Side-chain changes in a nanobody modelled against a eukaryotic acylphosphatase

The site on this acylphosphatase posed a mixed chemical problem. Its strands and adjoining loops exposed hydrophobic side chains among charged and polar ones, so a binder had to cover nonpolar surface without leaving neighbouring groups short of hydrogen-bond partners. All structures and binding outcomes described here were computational estimates, and none was measured.

Target sequence: MQPASLPYQHITFEVFGRVQGVFFRKHTQRRAAELGLVGWVRNAEHGSVQGEAQGARDAIEAMKIWLRTKGSPKSRIDRCDIIDMPPTQQLSFDAFEVVK

Starting nanobody: QVQLVESGGGSVQAGGSLRLSCAASGRTDGIRVVAWFRQAPGKERENVAVIDLLEGTWYYAESVKGRFTISRDNAKNTVYLQMNSLKPEDTAVYYCAAIDQWLLLGGKPPFSYYWGQGTQVTVSS

The two are predicted to dock like this:
């Protein structure tokens, strides 16, 4: 069993639906920055949006809700797969970036 | 491509145990993370356990801590979920998923989620 109180949660996510061509990535970056999260987001070849996020537990939980239920104004979220990765002692990214 | 096949599901009484297997085939040398999910009728899919195959670290959902153990057999490209002290609320279809991701430590995307077909676990009281 890992130590229970490492400071940063870490997730991967993939969002399916009408999520490309609707500024989803830009709004994801904006929301992540508001929450103090680091990581990245991109469009995947098969039409989904995928990424990683790291940060404080409360911020990560808020981000999960946003990814599952809100998204960008013109998006439609049909499914959101989130993997809760092992928590980390340090952040792996400097900011939250949109990636090609 | 990666194909994932779950096995080991079945019916048991509460308090019993089952071991699920997630066997990977195809281009498996890039798989870094394997996760177990479950989905009960009328509920959203829940991430129950994750193993990072490179770092040897893991995650467990609070609902299964102390009862479930994720492990691997490197020689067989297989990850296991040992489920002990099973409860009726553990009844669900269990899926394994994999990420071919070396990028979690500063690499670049893309990554893909690969999913198995699922295996039913039923726990009766």
């Amino acid at each position: 069993m890992q130590p229970a109180s490492l400071p940063y949660q870490h997730i991967t996510f993939e969002v399916f639906g009408r999520v490309q061509g609707v500024f989803f990535r830009k709004h994801t970056q904006r929301r992540a920055a508001e929450l103090g999260l680091v990581g990245w987001v991109r469009n995947a070849e098969h039409g989904s949006v995928q990424g990683e996020a790291q940060g404080a537990r409360d911020a990560i939980e808020a981000m999960k809700i946003w990814l599952r239920t809100k998204g960008s104004p013109k998006s439609r979220i049909d499914r959101c797969d989130i993997i809760d990765m092992p928590p980390t002692q340090q952040l792996s990214f400097d900011a939250f970036e949109v990636v090609k | 491509q990666v194909q994932l096949v779950e096995s080991g599901g079945g019916s048991v009484q509460a308090g019993g145990s089952l071991r699920l297997s997630c066997a990977a085939s195809g281009r498996t040398d890039g798989i870094r993370v394997v996760a177990w999910f479950r989905q009960a009728p009328g509920k959203e899919r829940e991430n129950v356990a994750v193993i990072d195959l490179l770092e040897g670290t893991w995650y467990y959902a609070e609902s299964v801590k102390g009862r479930f153990t994720i492990s691997r057999d490197n020689a067989k490209n297989t990850v296991y979920l040992q489920m002990n002290s099973l409860k009726p609320e553990d009844t669900a279809v269990y899926y394994c998923a994999a990420i071919d991701q070396w990028l979690l430590l500063g690499g670049k995307p893309p990554f893909s989620y690969y999913w198995g077909q699922g295996t039913q676990v039923t726990v009766s009281s």

Residues were numbered sequentially along each chain, without an antibody numbering scheme. Each step altered the nanobody and was compared with the working design, the best-ranked sequence up to that point.

Step 1. Changing leucine 104 to isoleucine in CDR3 left predicted binding about the same. The leucine had rested against target Glu52 and Met85, whereas its isomer only grazed Glu52. Those contacts appeared dispensable, and the starting nanobody remained the working design.

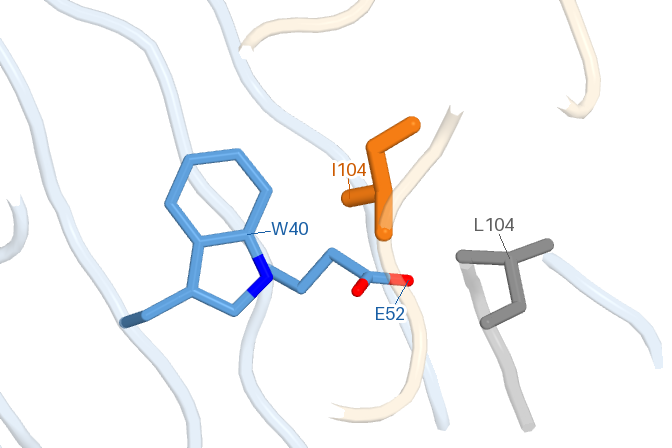
Leucine 104 to isoleucine near target Trp40 and Glu52, with the old binder overlaid on the new pose, the old side chain gray, the new one orange and target residues blue. Each close-up shows one of several predicted models, with close polar atoms joined by dashes; some don't hold up in repeat predictions, and the text doesn't count them.

Step 2. With proline 110 changed to leucine in CDR3, the design ranked about level. Proline had brushed target Arg42, and leucine brushed both Arg42 and Gln50. A larger hydrocarbon probably had little to offer these polar side chains, and the change was not kept.

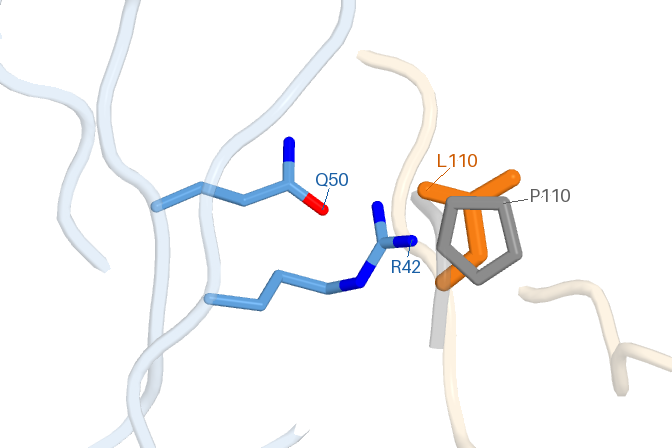
Proline 110 to leucine, with target Arg42 and Gln50.

Step 3. The change of tyrosine 113 to phenylalanine in CDR3 had no clear effect on expected affinity. Tyrosine had hydrogen-bonded to the side chain of target Thr12 and the backbone of Thr12 and Phe13. Phenylalanine, lacking the hydroxyl, lost these bonds but still lay along Thr12, Phe13 and Glu14, and met Asp81 in place of Ile83. Ring contact seemed sufficient in this background, though tyrosine was retained.

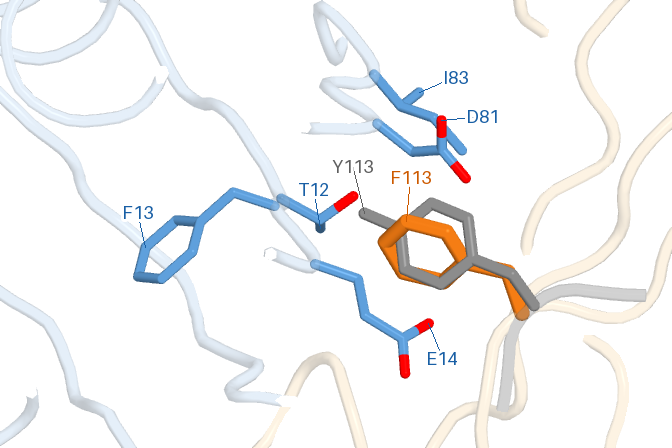
Tyrosine 113 to phenylalanine, with target Thr12, Phe13, Glu14, Asp81 and Ile83.

Step 4. Changing threonine 57 to arginine and tryptophan 58 to phenylalanine in CDR2, with phenylalanine 111 to glycine in CDR3, made little difference to predicted binding. Arg57 added a hydrogen bond to the backbone of target Pro87, while Phe58 lost the tryptophan's hold on Met1 and Gln2. Gly111 gave up the ring's contact with target Trp40 and Gln50, and its backbone bonded to Arg42 instead of Gln50. Gains may have offset losses, and none of the changes was adopted.

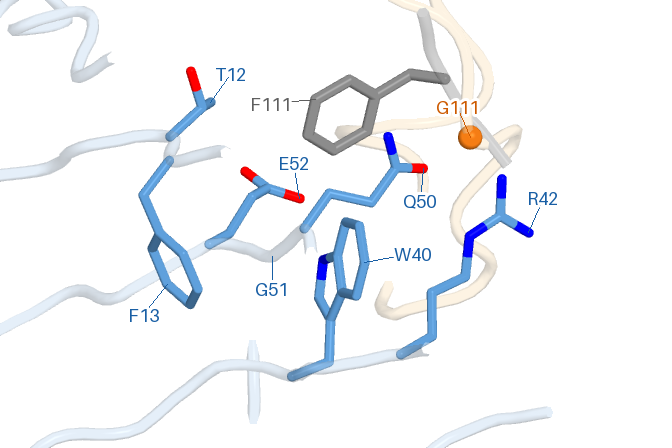
Phenylalanine 111 to glycine, with target residues including Trp40, Arg42 and Gln50.

Step 5. Changing valine 33 to alanine in CDR1 was predicted to boost binding greatly. Both residues touched target Met85, but with alanine present, binder Asp52 also reached Met85 and Pro86, and binder Tyr59 reached Pro86. The smaller side chain probably let CDR2 settle against this target loop, outweighing contacts lost by binder Leu104 and Trp115. This variant became the working design.

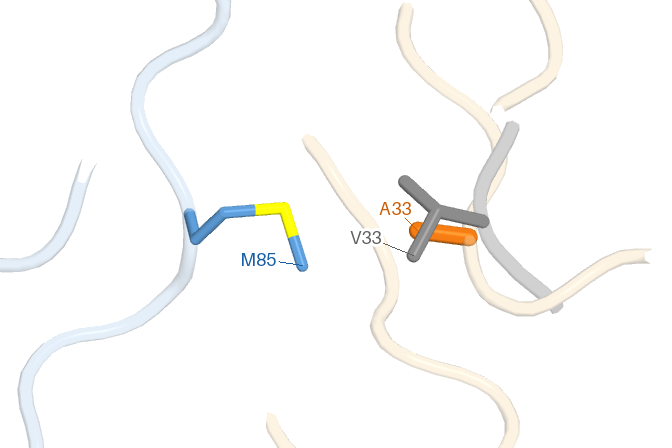
Valine 33 to alanine, with target Met85.

Step 6. A variant combining aspartate 52 to glutamate and threonine 57 to serine in CDR2 with tyrosine 113 to glutamine ranked far worse. Both CDR2 positions still met target Pro86, but the longer residue at 52 lost Met85. Gln113 made none of the tyrosine's hydrogen bonds and only skimmed the strands that the ring had covered. That was a plausible cause, although the changes were not separated.

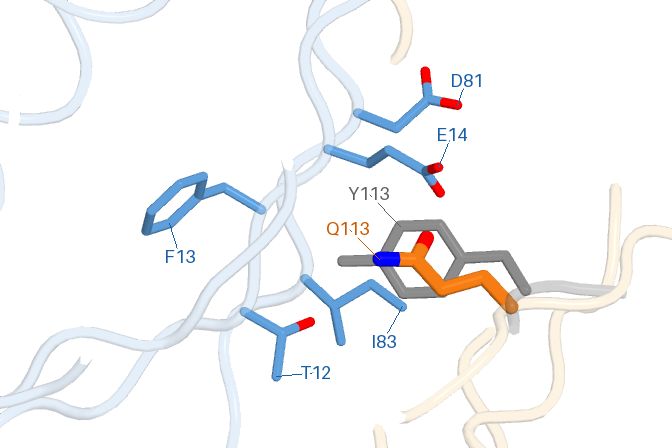
Tyrosine 113 to glutamine, with target Thr12, Phe13, Glu14, Asp81 and Ile83.

Step 7. Changing phenylalanine 111 to leucine was expected to reduce affinity. In the working design the ring lay against target Thr12, Trp40, Gln50 and Gly51. Leucine kept Trp40, Gln50 and the backbone hydrogen bond to Gln50, but lost Thr12 and Gly51, and the pose shifted. A branched side chain apparently fitted this surface less well than the flat ring.

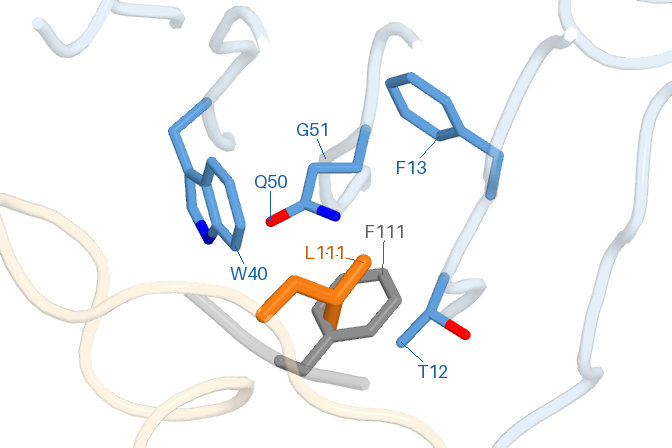
Phenylalanine 111 to leucine, with target Thr12, Phe13, Trp40, Gln50 and Gly51.

Step 8. With tyrosine 113 changed to histidine, the nanobody was less likely to bind, by the model. Histidine covered the same target residues and kept a hydrogen bond to Thr12, but those to the backbone of Thr12 and Phe13 disappeared. The shorter side chain probably could not place a polar atom where the hydroxyl had been.

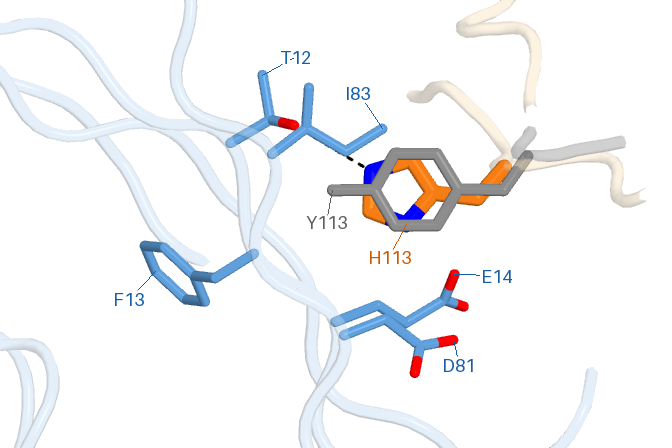
Tyrosine 113 to histidine, with target Thr12, Phe13, Glu14, Asp81 and Ile83.

Step 9. The change of tyrosine 113 to tryptophan was predicted to impair binding severely. The indole still met target Thr12, Phe13, Asp81 and Ile83, but lost Glu14 and all the tyrosine's hydrogen bonds. The pose also moved, drawing binder Tyr59 off target Pro86 and binder Ile99 off Met85, which suggested that the larger ring was poorly accommodated.

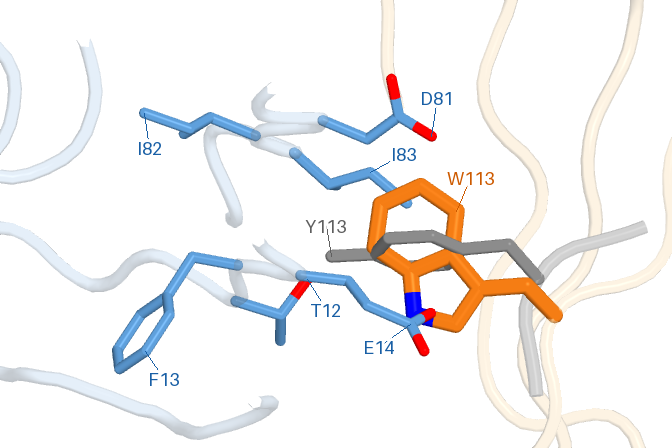
Tyrosine 113 to tryptophan, with target Thr12 to Glu14 and Asp81 to Ile83.

Step 10. Changing arginine 32 to leucine in CDR1 was predicted to diminish binding. Arginine had lain against target Met85, whereas leucine found no lasting partner. Binder Asp52 and Ile99 lost Met85 as well, so the long arginine side chain may have helped organize the surface around the methionine.

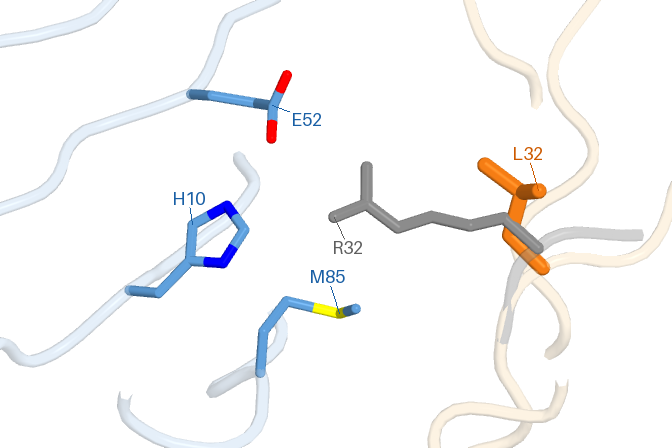
Arginine 32 to leucine, with target His10, Glu52 and Met85.

Step 11. With phenylalanine 111 changed to tryptophan, the design ranked far worse. Of the phenylalanine's target partners, only Gln50 remained, and the backbone hydrogen bond to it was gone. The pose shifted, and binder Lys108 lost its salt bridge to target Glu97. The indole was probably too bulky for the space beside target Trp40.

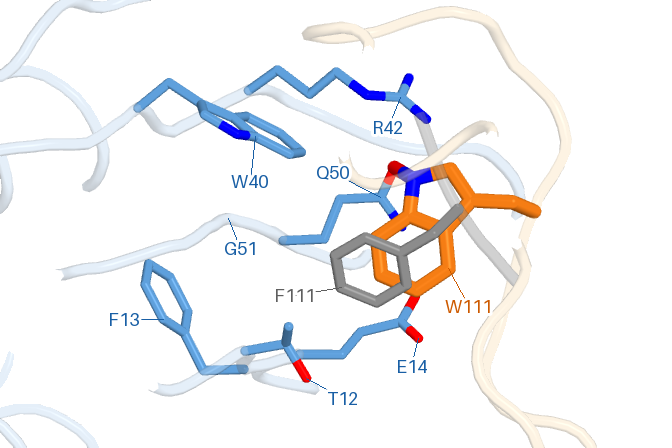
Phenylalanine 111 to tryptophan, with target residues including Thr12, Trp40, Gln50 and Gly51.

Step 12. Changing alanine 35 to glycine in CDR1, with glutamine 101 to glutamate and tyrosine 113 to arginine in CDR3, was expected to reduce affinity sharply. Glycine lacked the methyl group that had touched target Ile83, and Glu101 lost the glutamine's faint contact with Trp40 and the acidic Glu52. Arg113 kept only target Phe13 and Ile83, forming no salt bridge with nearby Glu14 or Asp81. Any of these losses could have contributed.

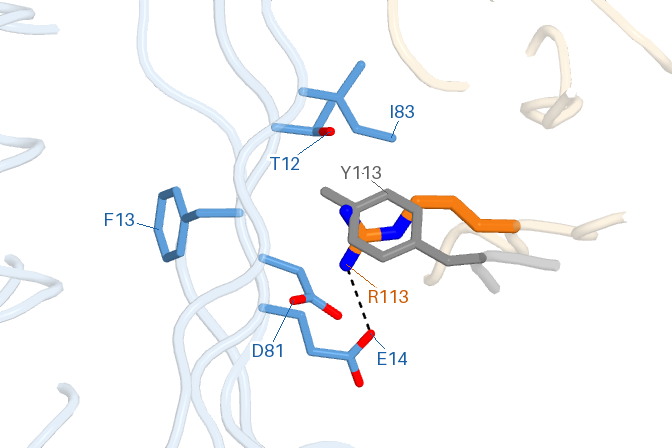
Tyrosine 113 to arginine, with target Thr12, Phe13, Glu14, Asp81 and Ile83.

Step 13. The change of tyrosine 113 to phenylalanine, now in the Ala33 background, was predicted to impair binding. The hydrogen bonds were lost as in step 3, but this time the ring also left target Thr12 and Glu14. The hydroxyl seemed to matter more with Ala33 present, showing that a change tolerated in one design need not be tolerated in another.

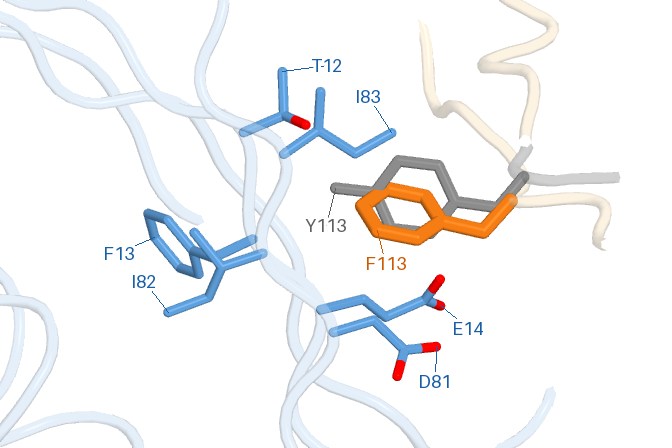
Tyrosine 113 to phenylalanine, with target Thr12 to Glu14 and Asp81 to Ile83.

Step 14. Changing arginine 32 to tyrosine, alanine 35 to glycine and threonine 57 to valine made the nanobody far less likely to bind, by the model. The original residues had touched target Met85, Ile83 and Pro86, respectively. The variant could not be placed reliably on the target, so no new contacts were available to explain the result.

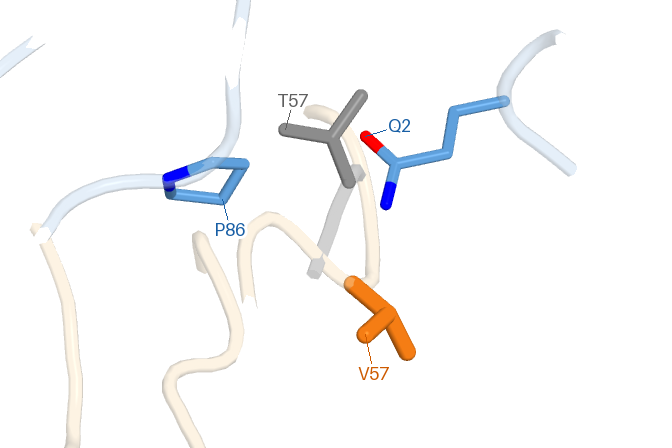
Threonine 57 to valine near target Gln2 and Pro86, with the variant overlaid on the earlier design's pose.

Step 15. Together, tryptophan 58 to tyrosine, tyrosine 59 to isoleucine and tyrosine 113 to phenylalanine were predicted to diminish binding greatly. Tyr58 lost target Met1 and Gln2, Ile59 kept Pro86 but lost Asp84, and Phe113 held only Asp81 and Ile83. The drop exceeded that for Phe113 alone, suggesting an added cost from the CDR2 changes.

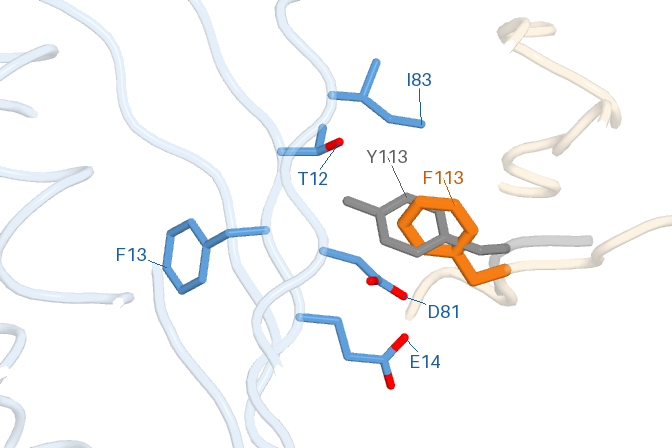
Tyrosine 113 to phenylalanine, with target Thr12, Phe13, Glu14, Asp81 and Ile83.

Step 16. Changing threonine 57 to serine alone left expected affinity essentially unchanged. Serine still met target Pro86, although binder Trp58 lost Met1. The threonine methyl therefore seemed unimportant, pointing to the other changes as the main cause in step 6. The working design kept threonine.

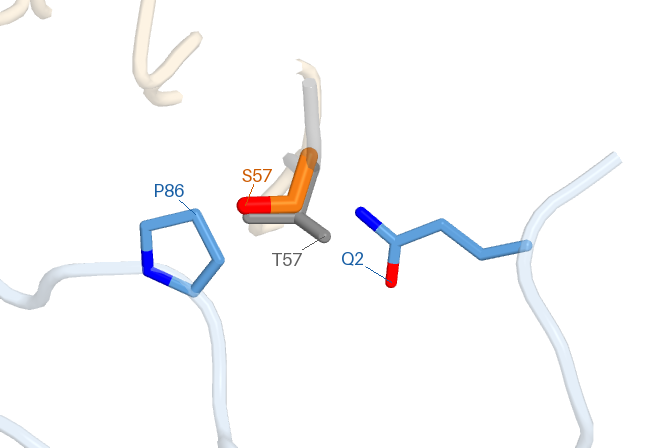
Threonine 57 to serine, with target Gln2 and Pro86.

Step 17. The change of proline 110 to serine was expected to enhance affinity greatly. Proline had simply rested against target Arg42, whereas serine hydrogen-bonded to both Arg42 and Gln50. Binder Pro109 also gained target Trp40, while binder Lys108 lost Trp40 and its salt bridge to Glu97. A small polar residue apparently supplied what neither proline nor leucine could, and Ser110 entered the working design.

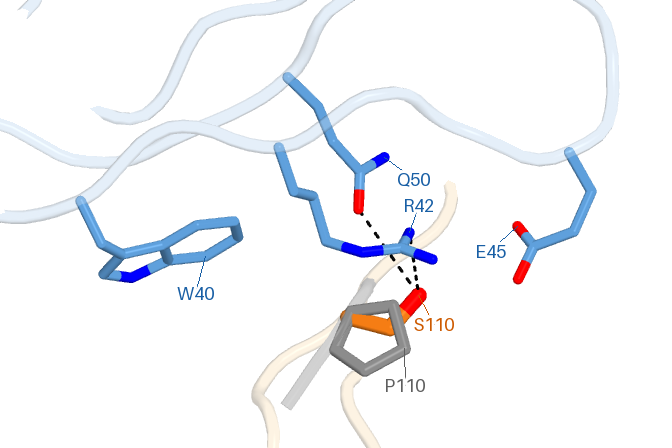
Proline 110 to serine, with target Trp40, Arg42, Glu45 and Gln50.

Step 18. Changing isoleucine 99 to leucine, glutamine 101 to leucine and leucine 104 to threonine, all in CDR3, was predicted to improve binding. Leu99 kept target Thr12 and exchanged Ile83 for Met85. Leu101 grazed target Glu52, where glutamine had no steady contact, and Thr104 gave up faint contacts with Arg42 and Glu45. Binder Trp58, Ser110 and Trp115 added contact with target Gln2, Arg42 and Asp81, respectively. The fit may have tightened overall, but no single change could be credited, and all three were kept.

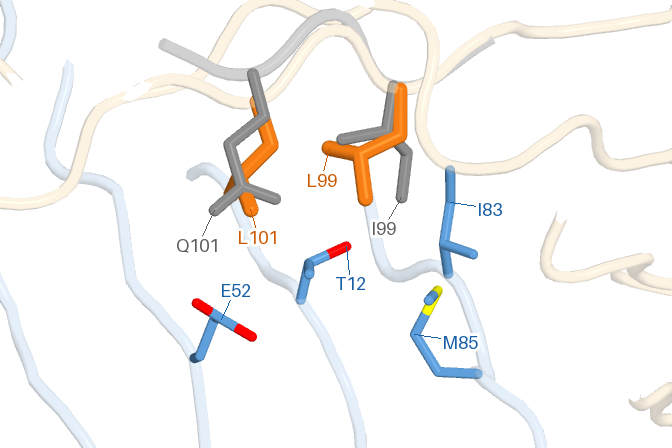
Isoleucine 99 to leucine and glutamine 101 to leucine, with target Thr12, Glu52, Ile83 and Met85.

The best design came from step 18 and differed from the start by Ala33, Leu99, Leu101, Thr104 and Ser110. It ranked far better than the starting nanobody, and its interface was predicted with confidence.

Final nanobody: QVQLVESGGGSVQAGGSLRLSCAASGRTDGIRAVAWFRQAPGKERENVAVIDLLEGTWYYAESVKGRFTISRDNAKNTVYLQMNSLKPEDTAVYYCAALDLWLTLGGKPSFSYYWGQGTQVTVSS

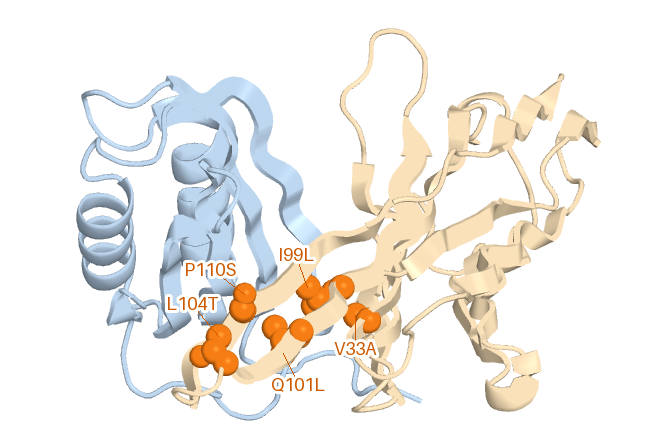
The final complex, with the target pale blue, the binder pale orange and side chains that differ from the start as orange spheres.

The predictions favored a close, largely nonpolar fit around target Ile83, Met85 and Pro86. Binder Ala35, Phe37 and Val50 covered Ile83, while Arg32, Ala33, Val50 and Leu99 surrounded Met85. Position 33 did best with a small side chain, and arginine was preferred to leucine at 32. Alongside, binder Asn47 bonded to the backbone of target Asp84 and Trp58 met the target's N terminus, although neither was tested alone.

On the strands, the predictions favored tyrosine at binder position 113, with its ring across target Thr12 to Glu14 and its hydroxyl available for hydrogen bonds. They also favored phenylalanine at 111, against target Trp40 and Gln50, and a small hydrogen-bonding residue at 110, facing Arg42 and Gln50. Binder positions 57 and 104 tolerated conservative changes. Once Ala33 was present, the changes to avoid were enlarging either aromatic residue to tryptophan, replacing Phe111 with leucine, and giving up the hydroxyl of Tyr113.